Target, a ribosomal subunit interface protein (possibly a single domain of it) from a Marinimicrobia bacterium: MVIEFSARHFQAPNNIREYAENKVQKFMKYNDRATQCQIILEHEHNDHTAEISLSVPGNRFFAKAVTKNMTKSIDNAVKKTMLQLKKHMELLHNHR

Starting design, a 91-residue minibinder: SEEDEKLVQKVGKILLSKDGKISEKDIDILLNAISDFNENELEKALELLKKNKDKISKKQFEIVKLLFEDLDEKEIPQDKKFYKIFKEIMQ

In silico complex, binder last:
């Protein structure tokens, strides 16, 4: 899985980047067919935004979370993306 | 505190809904509330889930696992009561 990280209009600390990149590894552990994950962070006033885009063969999932804490926003966006991925995998298994 | 109880009860009502349908808006409410939980709120929420485990569908339980799985990833002292309850629910 290729991981792409960017921070819009701010310089993300290295520990935040590493936290986000480590968190998205769970997608690959759950589905080894994952091809790409894009992480976009944004900080505006007191709002910390994390956007996650996950690509698998035939599908793409997107989630966004906004909180007052960047690691919480990353956690929430990853959890929302994982839920979409799990629903997708459930549908594939039930269509036999 | 009573504010802690009200927040935990709101989370419980969403997670334990009988039709098992948790909307995207509900997911946002759950994530925002749980991300700010202190240890007392975590303990109360996890006790509520443990007591009602037989009323939770398999689909709802997968959502519960996802919302709280960060507790496995954090280095939490194993003698914490909320962590013991969490491990019991996940087994």
């Amino acid at each position: 899985m290729v991981i792409e990280f960017s921070a819009r209009h701010f310089q993300a600390p290295n520990n935040i980047r590493e936290y986000a990149e480590n968190k998205v590894q769970k997608f690959m552990k759950y589905n080894d067919r994952a091809t790409q994950c894009q992480i976009i962070l944004e900080h505006e006033h007191n709002d910390h935004t994390a956007e996650i885009s996950l690509s698998v063969p035939g599908n793409r999932f997107f989630a966004k979370a906004v909180t007052k804490n960047m690691t919480k926003s990353i956690d929430n966006a990853v959890k929302k993306t994982m839920l979409q991925l799990k629903k997708h995998m459930e549908l594939l298994h039930n269509h036999r | 505190s009573e504010e802690d109880e009200k927040l935990v009860q709101k989370v419980g009502k969403i997670l334990l809904s009988k039709d098992g349908k948790i909307s995207e808006k509900d997911i946002d409410i759950l994530l925002n509330a749980i991300s700010d939980f202190n240890e007392n709120e975590l303990e109360k929420a996890l006790e509520l889930l443990k007591k009602n485990k037989d009323k939770i569908s398999k689909k709802q339980f997968e959502i519960v696992k996802l919302l709280f799985e960060d507790l496995d990833e954090k280095e939490i002292p194993q003698d914490k009561k909320f962590y013991k309850i969490f491990k019991e629910i996940m087994q």

The site lay mainly on the target's helices and was rich in lysine, including Lys23, Lys26, Lys72, Lys79, Lys80, Lys86 and Lys87. Among these sat Asp75, Asn76, Glu90 and the hydrophobic Met82 and Leu83. The starting binder met this surface with helices 2 and 4, using Ile27, Leu31 and Leu66 for packing and acidic side chains for salt bridges. All structures and outcomes described here were computational predictions, untested by experiment. Each trial mutated the template, the best binder up to that point, and was compared with it.

In trial 1, glutamate 24 to aspartate with glutamine 60 to asparagine was predicted to improve binding. Neither original residue had a steady target contact. Asp24, in helix 2, only grazed target Lys87, Asn60 in helix 4 made no lasting contact, and binder Lys59 lost its salt bridge to target Glu90. The contacts did not explain the gain. Both mutations entered the template.

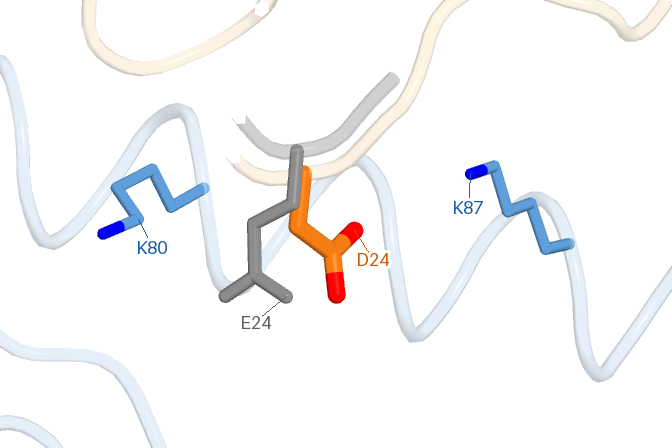
Glutamate 24 to aspartate with target Lys80 and Lys87; close-ups show the old side chain in gray, the new in orange and target residues in blue. These views use one predicted model apiece and draw its polar contacts as dashes; the description keeps to bonds found in a majority of the models.

Trial 2, leucine 31 to phenylalanine with aspartate 70 to glutamate, gave a large predicted loss. The variant could not be placed reliably on the target. Leu31, in helix 2, had packed against target Asn76, Lys79 and Lys80, where a rigid ring may have fitted poorly. Asp70, in helix 4, had paired with target Lys23 and Lys79 near the like-charged Asp75, and extra length may have upset that arrangement.

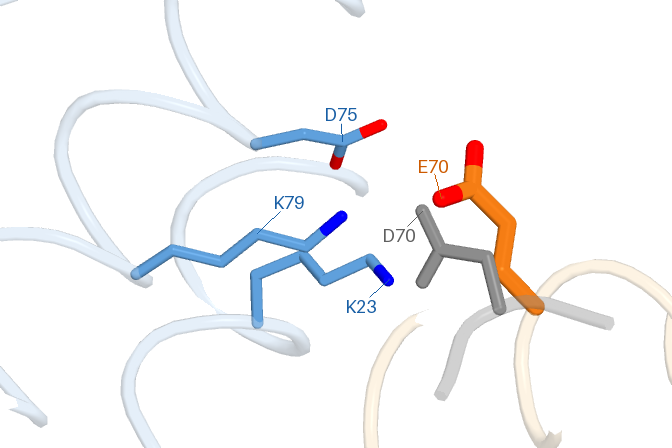
Aspartate 70 to glutamate, laid onto the template's pose, with target Lys23, Asp75 and Lys79.

Trial 3 changed lysine 59 to arginine and aspartate 70 to lysine, and predicted binding was greatly reduced. No dependable pose emerged. Lys59 no longer had a steady target contact, so the likelier cause was the charge reversal at position 70, which put a positive group where target Lys23 and Lys79 had found an acidic partner.

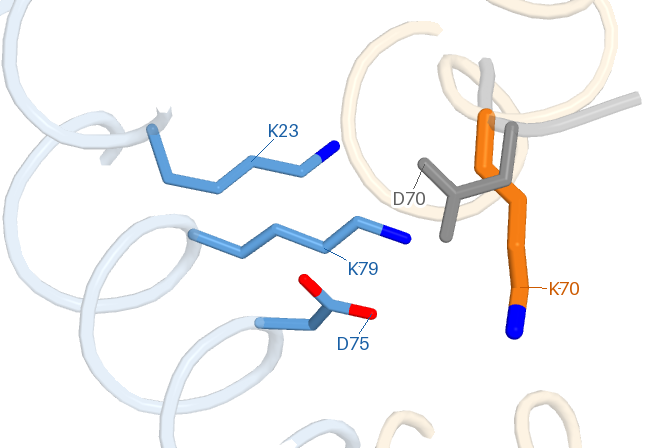
Aspartate 70 to lysine with target Lys23, Asp75 and Lys79.

In trial 4, aspartate 28 to leucine, leucine 31 to tryptophan and aspartate 70 to glutamate were together predicted to be very harmful. The binding mode became uncertain. Leucine could not replace the salt bridge from Asp28, in helix 2, to target Lys80, and tryptophan brought still more bulk to position 31. Because Glu70 was again present, its effect could not be separated from that of a ring.

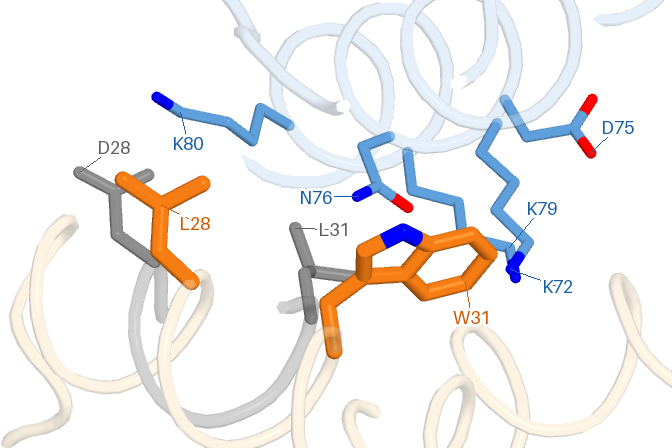
Leucine 31 to tryptophan and aspartate 28 to leucine, laid onto the template's pose, with target Asn76, Lys79 and Lys80.

A large loss was predicted in trial 5 for aspartate 28 to methionine with aspartate 36 to glutamate. The complex had no convincing pose. Methionine removed the charge facing target Lys80, while glutamate lengthened the side chain that had paired with target Lys72. Helix 2 may therefore have lost anchorage at either end of its contact patch.

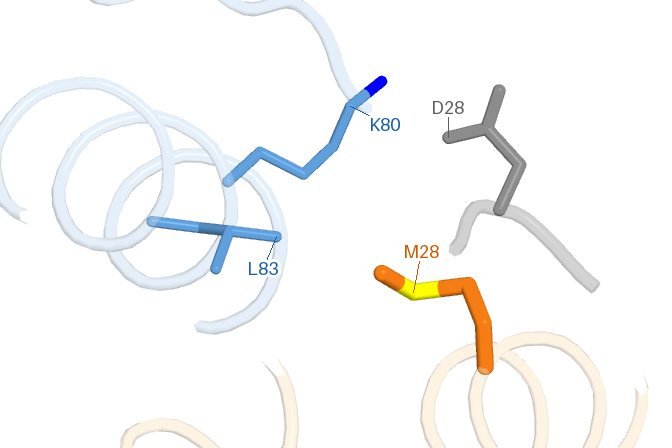
Aspartate 28 to methionine, laid onto the template's pose, with target Lys80 and Leu83.

Leucine 31 to aspartate with glutamate 73 to alanine, in trial 6, was predicted to impair binding severely. Again the binder found no reliable position. Although aspartate complements lysine in charge, it lacks the nonpolar surface that Leu31 had laid against target Lys79 and Lys80, whose side chains are largely hydrocarbon. Alanine also removed the acid with which Glu73, in helix 4, had bridged to target Lys23 and Lys26.

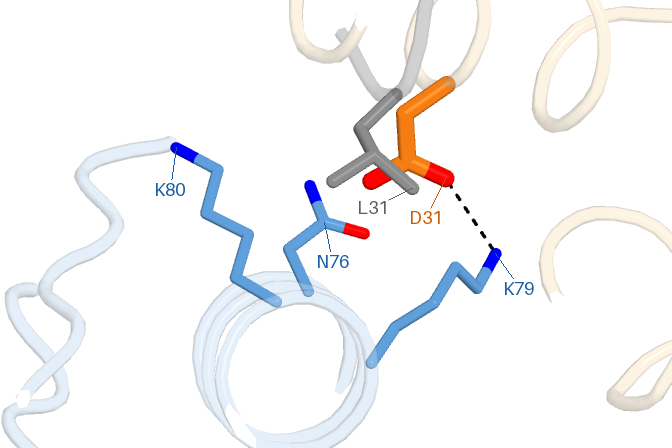
Leucine 31 to aspartate with target Asn76, Lys79 and Lys80.

Trial 7 combined aspartate 28 to glutamate with aspartate 70 to glutamine, for a large predicted loss. No pose could be trusted. Glu28 kept the charge facing target Lys80 but lengthened its reach, and Gln70 was both longer and unable to form salt bridges with target Lys23 and Lys79. Either change could have been responsible, and the template from trial 1 remained.

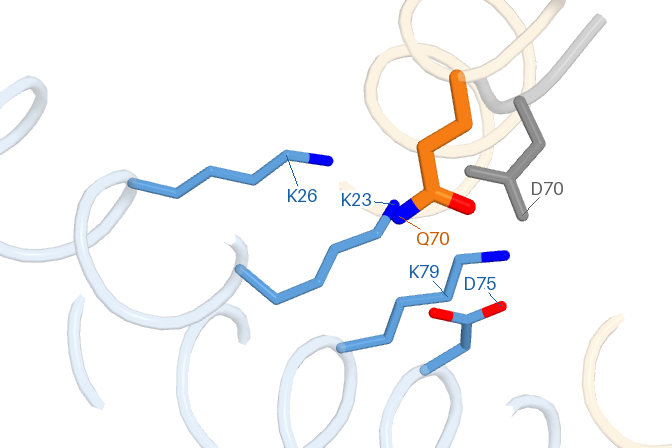
Aspartate 70 to glutamine, laid onto the template's pose, with target Lys23, Lys26, Asp75 and Lys79.

In trial 8, glycine 12 to alanine with leucine 46 to arginine was predicted to improve binding greatly. These positions, in helices 1 and 3, had no steady target contact before or after, yet the pose shifted. Binder Asp24 gained a salt bridge to target Lys80, Ile27 moved from target Leu83 to Lys80, and Asn32 hydrogen-bonded to target Asn76. Binder Leu66 gave up its packing on target Lys79, and Leu67 its backbone hydrogen bond to that residue. Alanine favors helices more than glycine does, so an indirect effect through the fold was plausible, though neither mutation was tested alone. Both were carried forward.

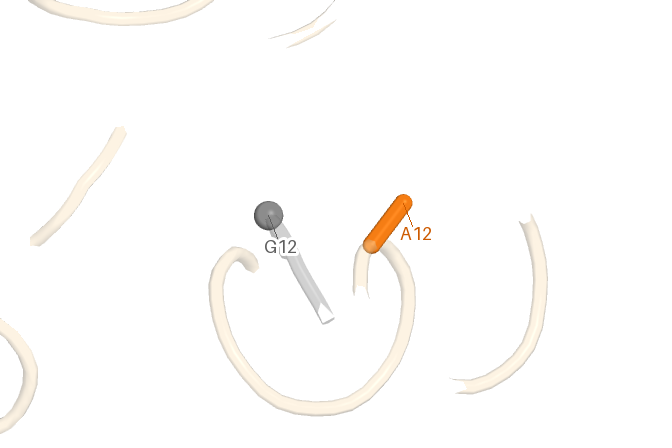
Glycine 12 to alanine, with no target residue close enough to be drawn.

Trial 9 introduced aspartate 24 to alanine, serine 35 to glutamate and glutamate 75 to tyrosine, and predicted binding fell sharply. The variant lacked a reliable pose. In the template, binder Glu75 had reached from a loop to target Lys23, Lys26 and Lys79, despite the nearby target Asp75. Tyrosine could not supply that charge. Ala24 likewise could not bridge to target Lys80, and glutamate may have been too large to replace Ser35, which had packed on and hydrogen-bonded to target Lys72.

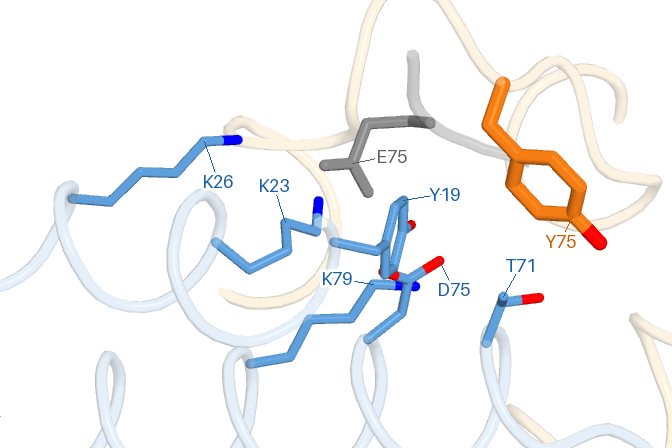
Glutamate 75 to tyrosine with target Lys23, Lys26, Asp75 and Lys79.

Aspartate 24 to tryptophan with aspartate 28 to glutamate was predicted to be very harmful in trial 10. The binder's placement became uncertain. The two aspartates, a helical turn apart, had shared target Lys80. Replacing one with a bulky ring while lengthening the other probably disturbed that pairing.

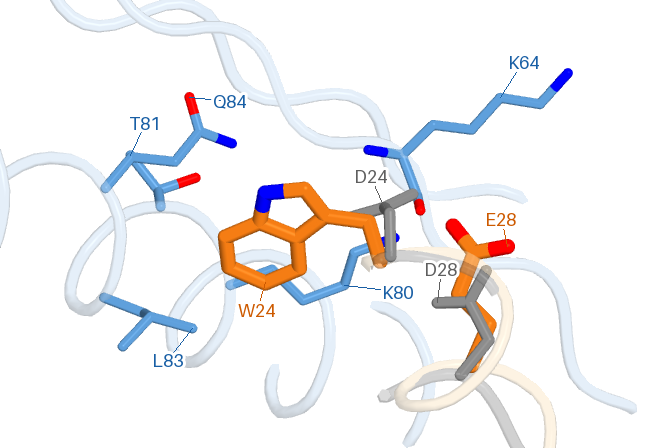
Aspartate 24 to tryptophan and aspartate 28 to glutamate, laid onto the template's pose, with target Lys80, Leu83 and Gln84.

In trial 11, aspartate 36 to glutamate, glutamate 69 to threonine and glutamate 75 to methionine reduced predicted binding. Glu36 lost the salt bridge to target Lys72 despite keeping its charge. Thr69 only brushed target Lys86, to which Glu69 had bridged, and binder Asp70 switched from that lysine to Lys26. Met75 kept none of the links to target Lys23, Lys26 and Lys79. The loss was consistent with weaker charge pairing across the site.

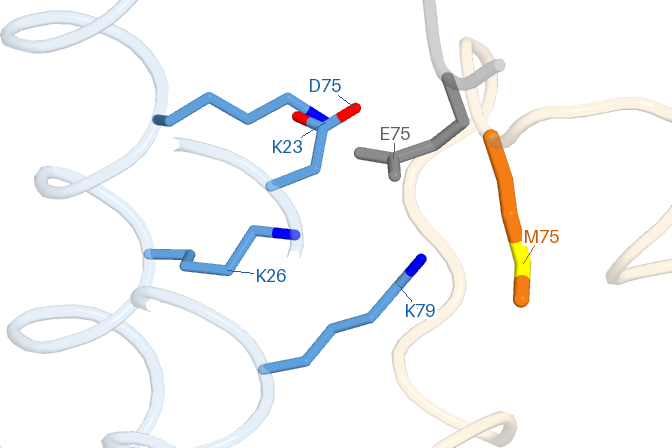
Glutamate 75 to methionine with target Lys23, Lys26, Asp75 and Lys79.

Trial 12, asparagine 32 to aspartate, serine 35 to isoleucine and isoleucine 76 to leucine, produced a large predicted loss. Asp32 kept the hydrogen bond to target Asn76 but not the backbone hydrogen bond to target Lys72. Ile35 still packed on that lysine but had no hydroxyl to bond with it. In the loop, binder Leu76 rested on target Asp75 instead of Lys72, and binder Asp72 lost its salt bridge to target Lys23. Loosened contacts around target Lys72 may have accounted for much of the loss.

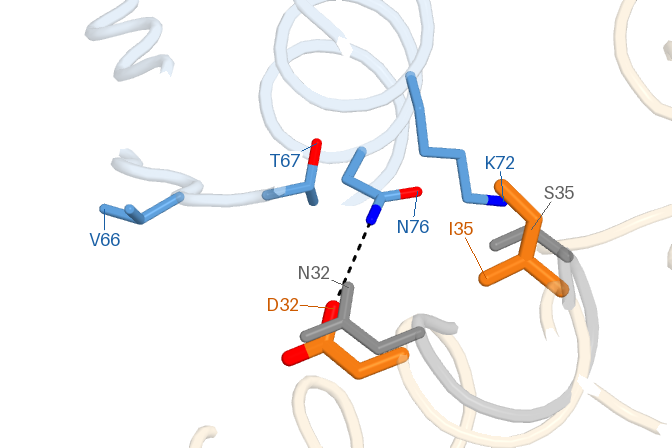
Asparagine 32 to aspartate and serine 35 to isoleucine with target Thr67, Lys72 and Asn76.

In trial 13, aspartate 24 to proline, aspartate 70 to asparagine and glutamate 75 to aspartate left predicted binding essentially unchanged. Pro24 lost the salt bridge to target Lys80. Asn70 kept a backbone hydrogen bond to target Lys26 and replaced the salt bridge to target Lys86 with a hydrogen bond. Binder Asp75 still paired with target Lys23 and Lys26, though not Lys79, and binder Asp72 lost its pairing with Lys23. The charges at positions 24 and 70 thus appeared dispensable in this combination. The template from trial 8 was kept.

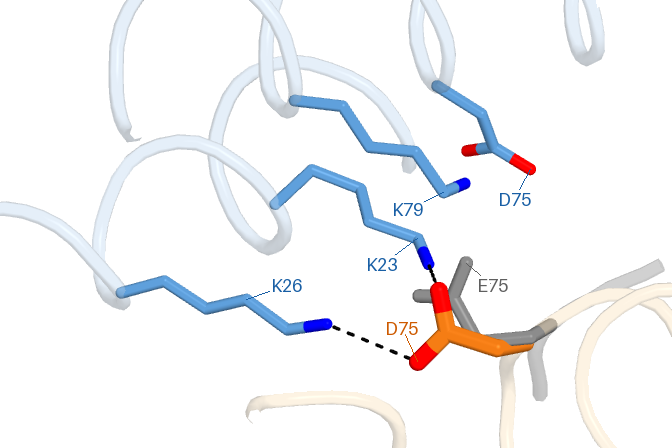
Glutamate 75 to aspartate with target Lys23, Lys26, Asp75 and Lys79.

Trial 14 changed glutamate 43 to arginine, leucine 71 to alanine and lysine 74 to aspartate, and was predicted to be helpful. Position 43, in helix 3, stayed out of steady contact, and Ala71 gave up only faint contacts with target Lys26 and Lys79. Lys74, at the end of helix 4, had skimmed target Tyr19 and Lys23, whereas Asp74 formed salt bridges to target Lys26 and Lys79 and a backbone hydrogen bond to Lys23. Binder Asp72 and Glu75 lost their salt bridges to that lysine, but Glu75 also escaped the like charge of target Asp75. The charge reversal was the likeliest source of the gain, although it was not isolated. All three mutations joined the template.

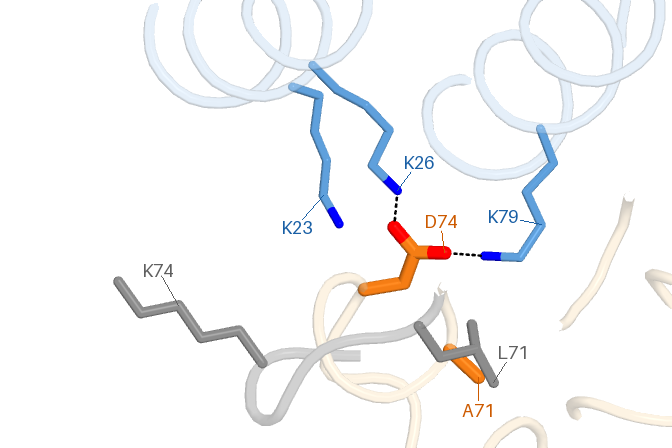
Lysine 74 to aspartate and leucine 71 to alanine, with the old binder laid onto the new pose, beside target Lys23, Lys26 and Lys79.

Leucine 66 to isoleucine with glutamate 73 to leucine, in trial 15, was predicted to impair binding greatly. Position 73 had no steady target contact in either form. Ile66, in helix 4, added target Met82 to its packing on Leu83 and Lys86 but lost the backbone hydrogen bond to Lys86. The pose shifted, and binder Glu62 paired with target Lys86. Binder Ile27 returned from target Lys80 to Leu83, while Asp24 and Asn32 lost their bonds to target Lys80 and Asn76. The branching of isoleucine near the backbone may have helped unseat the arrangement reached in trial 8.

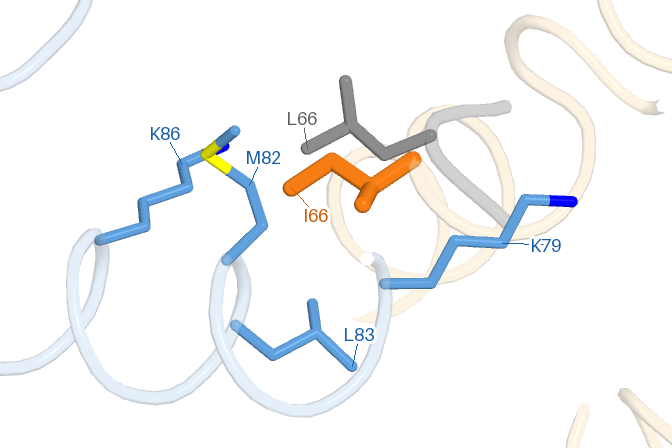
Leucine 66 to isoleucine, with the old binder laid onto the new pose, beside target Met82, Leu83 and Lys86.

For trial 16, glutamate 73 to aspartate, aspartate 74 to tryptophan and aspartate 79 to glutamine, the result was a predicted loss. Asp73 made no steady contact. Trp74 packed on target Tyr19 and Lys23 in place of the salt bridges to Lys26 and Lys79. In helix 5, binder Gln79 traded a salt bridge to target Lys79 for a hydrogen bond to target Asn76. Binder Leu31 also stopped packing on target Lys79, and Ser35 lost its hydrogen bond to target Lys72. The new packing apparently did not repay the lost polar contacts.

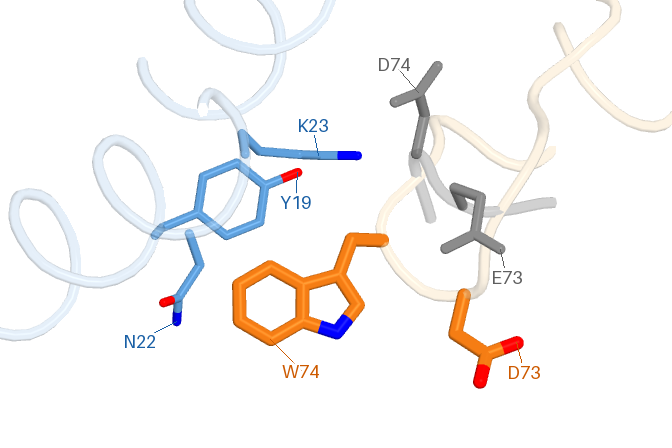
Aspartate 74 to tryptophan and glutamate 73 to aspartate, with the old binder laid onto the new pose, beside target Tyr19, Asn22 and Lys23.

In trial 17, aspartate 28 to glutamate, serine 35 to tyrosine and leucine 67 to aspartate greatly reduced predicted binding. No credible pose remained. Leu67, in helix 4, had packed on target Lys79 and Leu83, a nonpolar contact ill suited to aspartate. Tyrosine may have crowded target Lys72 where serine had bonded to it, and Glu28 again lengthened the partner of target Lys80.

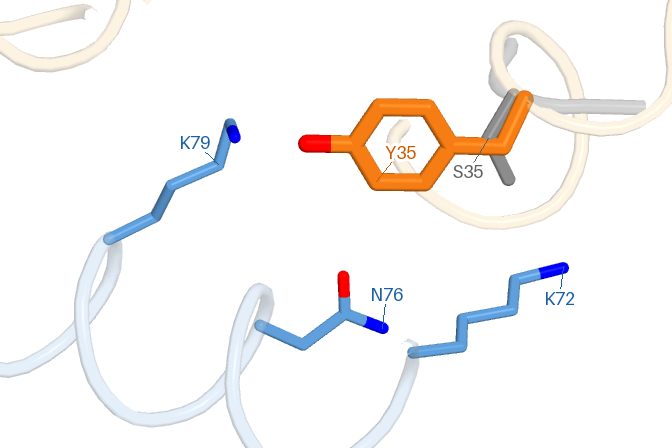
Serine 35 to tyrosine, laid onto the template's pose, with target Lys72, Asn76 and Lys79.

Trial 18 paired leucine 66 to glutamine with aspartate 70 to tyrosine and was predicted to be very harmful. Gln66 preserved the contacts with target Leu83 and Lys86 and added a hydrogen bond to target Glu90. Tyr70 packed on target Lys26 and Lys86 but lost the salt bridge to the latter, and binder Phe68 replaced Leu31 against target Lys79. The contacts did not fully explain so large a loss. Since Asn70 had been tolerated, a polar group beside target Leu83 or bulk at position 70 seemed likelier causes than the missing charge.

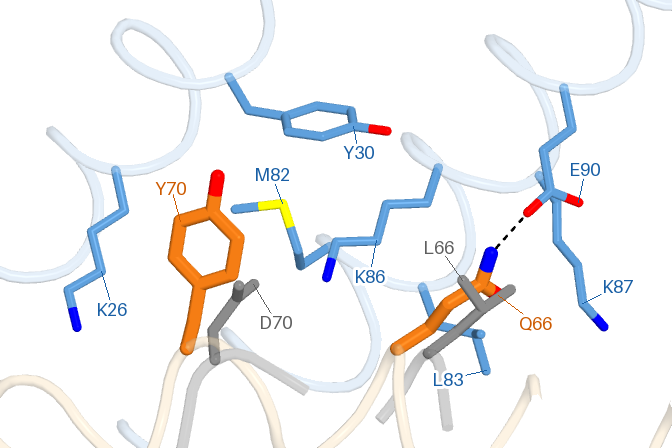
Leucine 66 to glutamine and aspartate 70 to tyrosine with target Lys26, Leu83, Lys86 and Glu90.

In trial 19, aspartate 24 to alanine with isoleucine 27 to proline brought a large predicted loss. Ala24 lost the salt bridge to target Lys80, and Pro27 kept only a trace of the packing on it. Across the interface, binder Asp74 lost its bonds to target Lys23, Lys26 and Lys79. Because the Asp24 bridge had seemed expendable in trial 13, the likelier cause was proline, which may have distorted helix 2.

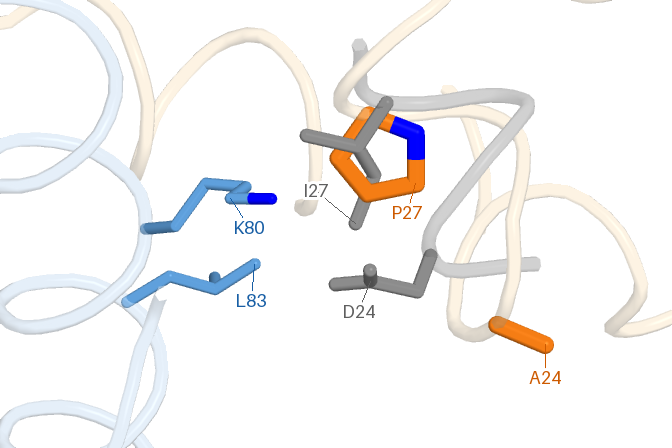
Isoleucine 27 to proline and aspartate 24 to alanine with target Lys80 and Leu83.

The best design overall was the template from trial 14, which also carried the mutations of trials 1 and 8. Its predicted binding was greatly improved over the start, and its interface was modelled with confidence.

Final design: SEEDEKLVQKVAKILLSKDGKISDKDIDILLNAISDFNENELRKARELLKKNKDKISKKNFEIVKLLFEDADEDEIPQDKKFYKIFKEIMQ

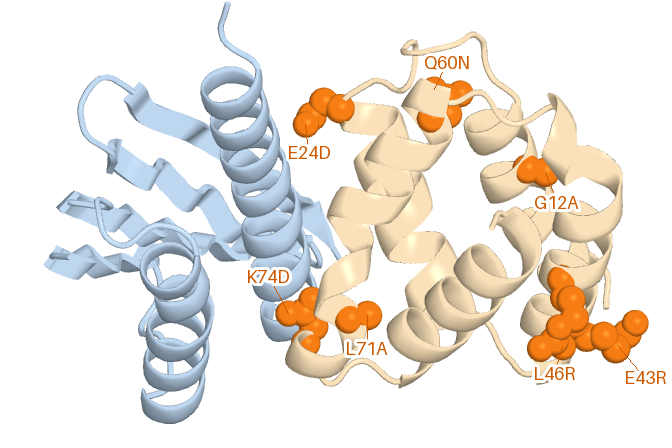
The final complex, with the target in pale blue, the binder in pale orange and side chains that differ from the start as orange spheres.

Taken together, the predictions favored an acidic binder face built around aliphatic packing. In helix 2, they favored Ile27 and Leu31 against target Lys80, with Leu31 also covering Asn76 and Lys79. In helix 4, they favored Leu66 and Leu67 against target Leu83 and the neighboring lysines. Short acids suited the surrounding charges: binder Asp28 at target Lys80, Asp36 at Lys72, Asp74 at Lys26 and Lys79, and Asp79 at Lys79. Binder Glu69 and Asp70 served target Lys86, although the charges at positions 70 and 24 appeared less essential. Small polar residues, Asn32 and Ser35, suited target Asn76 and Lys72, and changes away from the interface also mattered.

The predictions disfavored rings or charge at position 31, replacement of Leu66 or Leu67, larger residues at positions 28, 35, 36 and 70, proline at position 27, and positive charge facing the target's lysines. Every trial changed several residues at once, so these preferences remained inferences from combinations.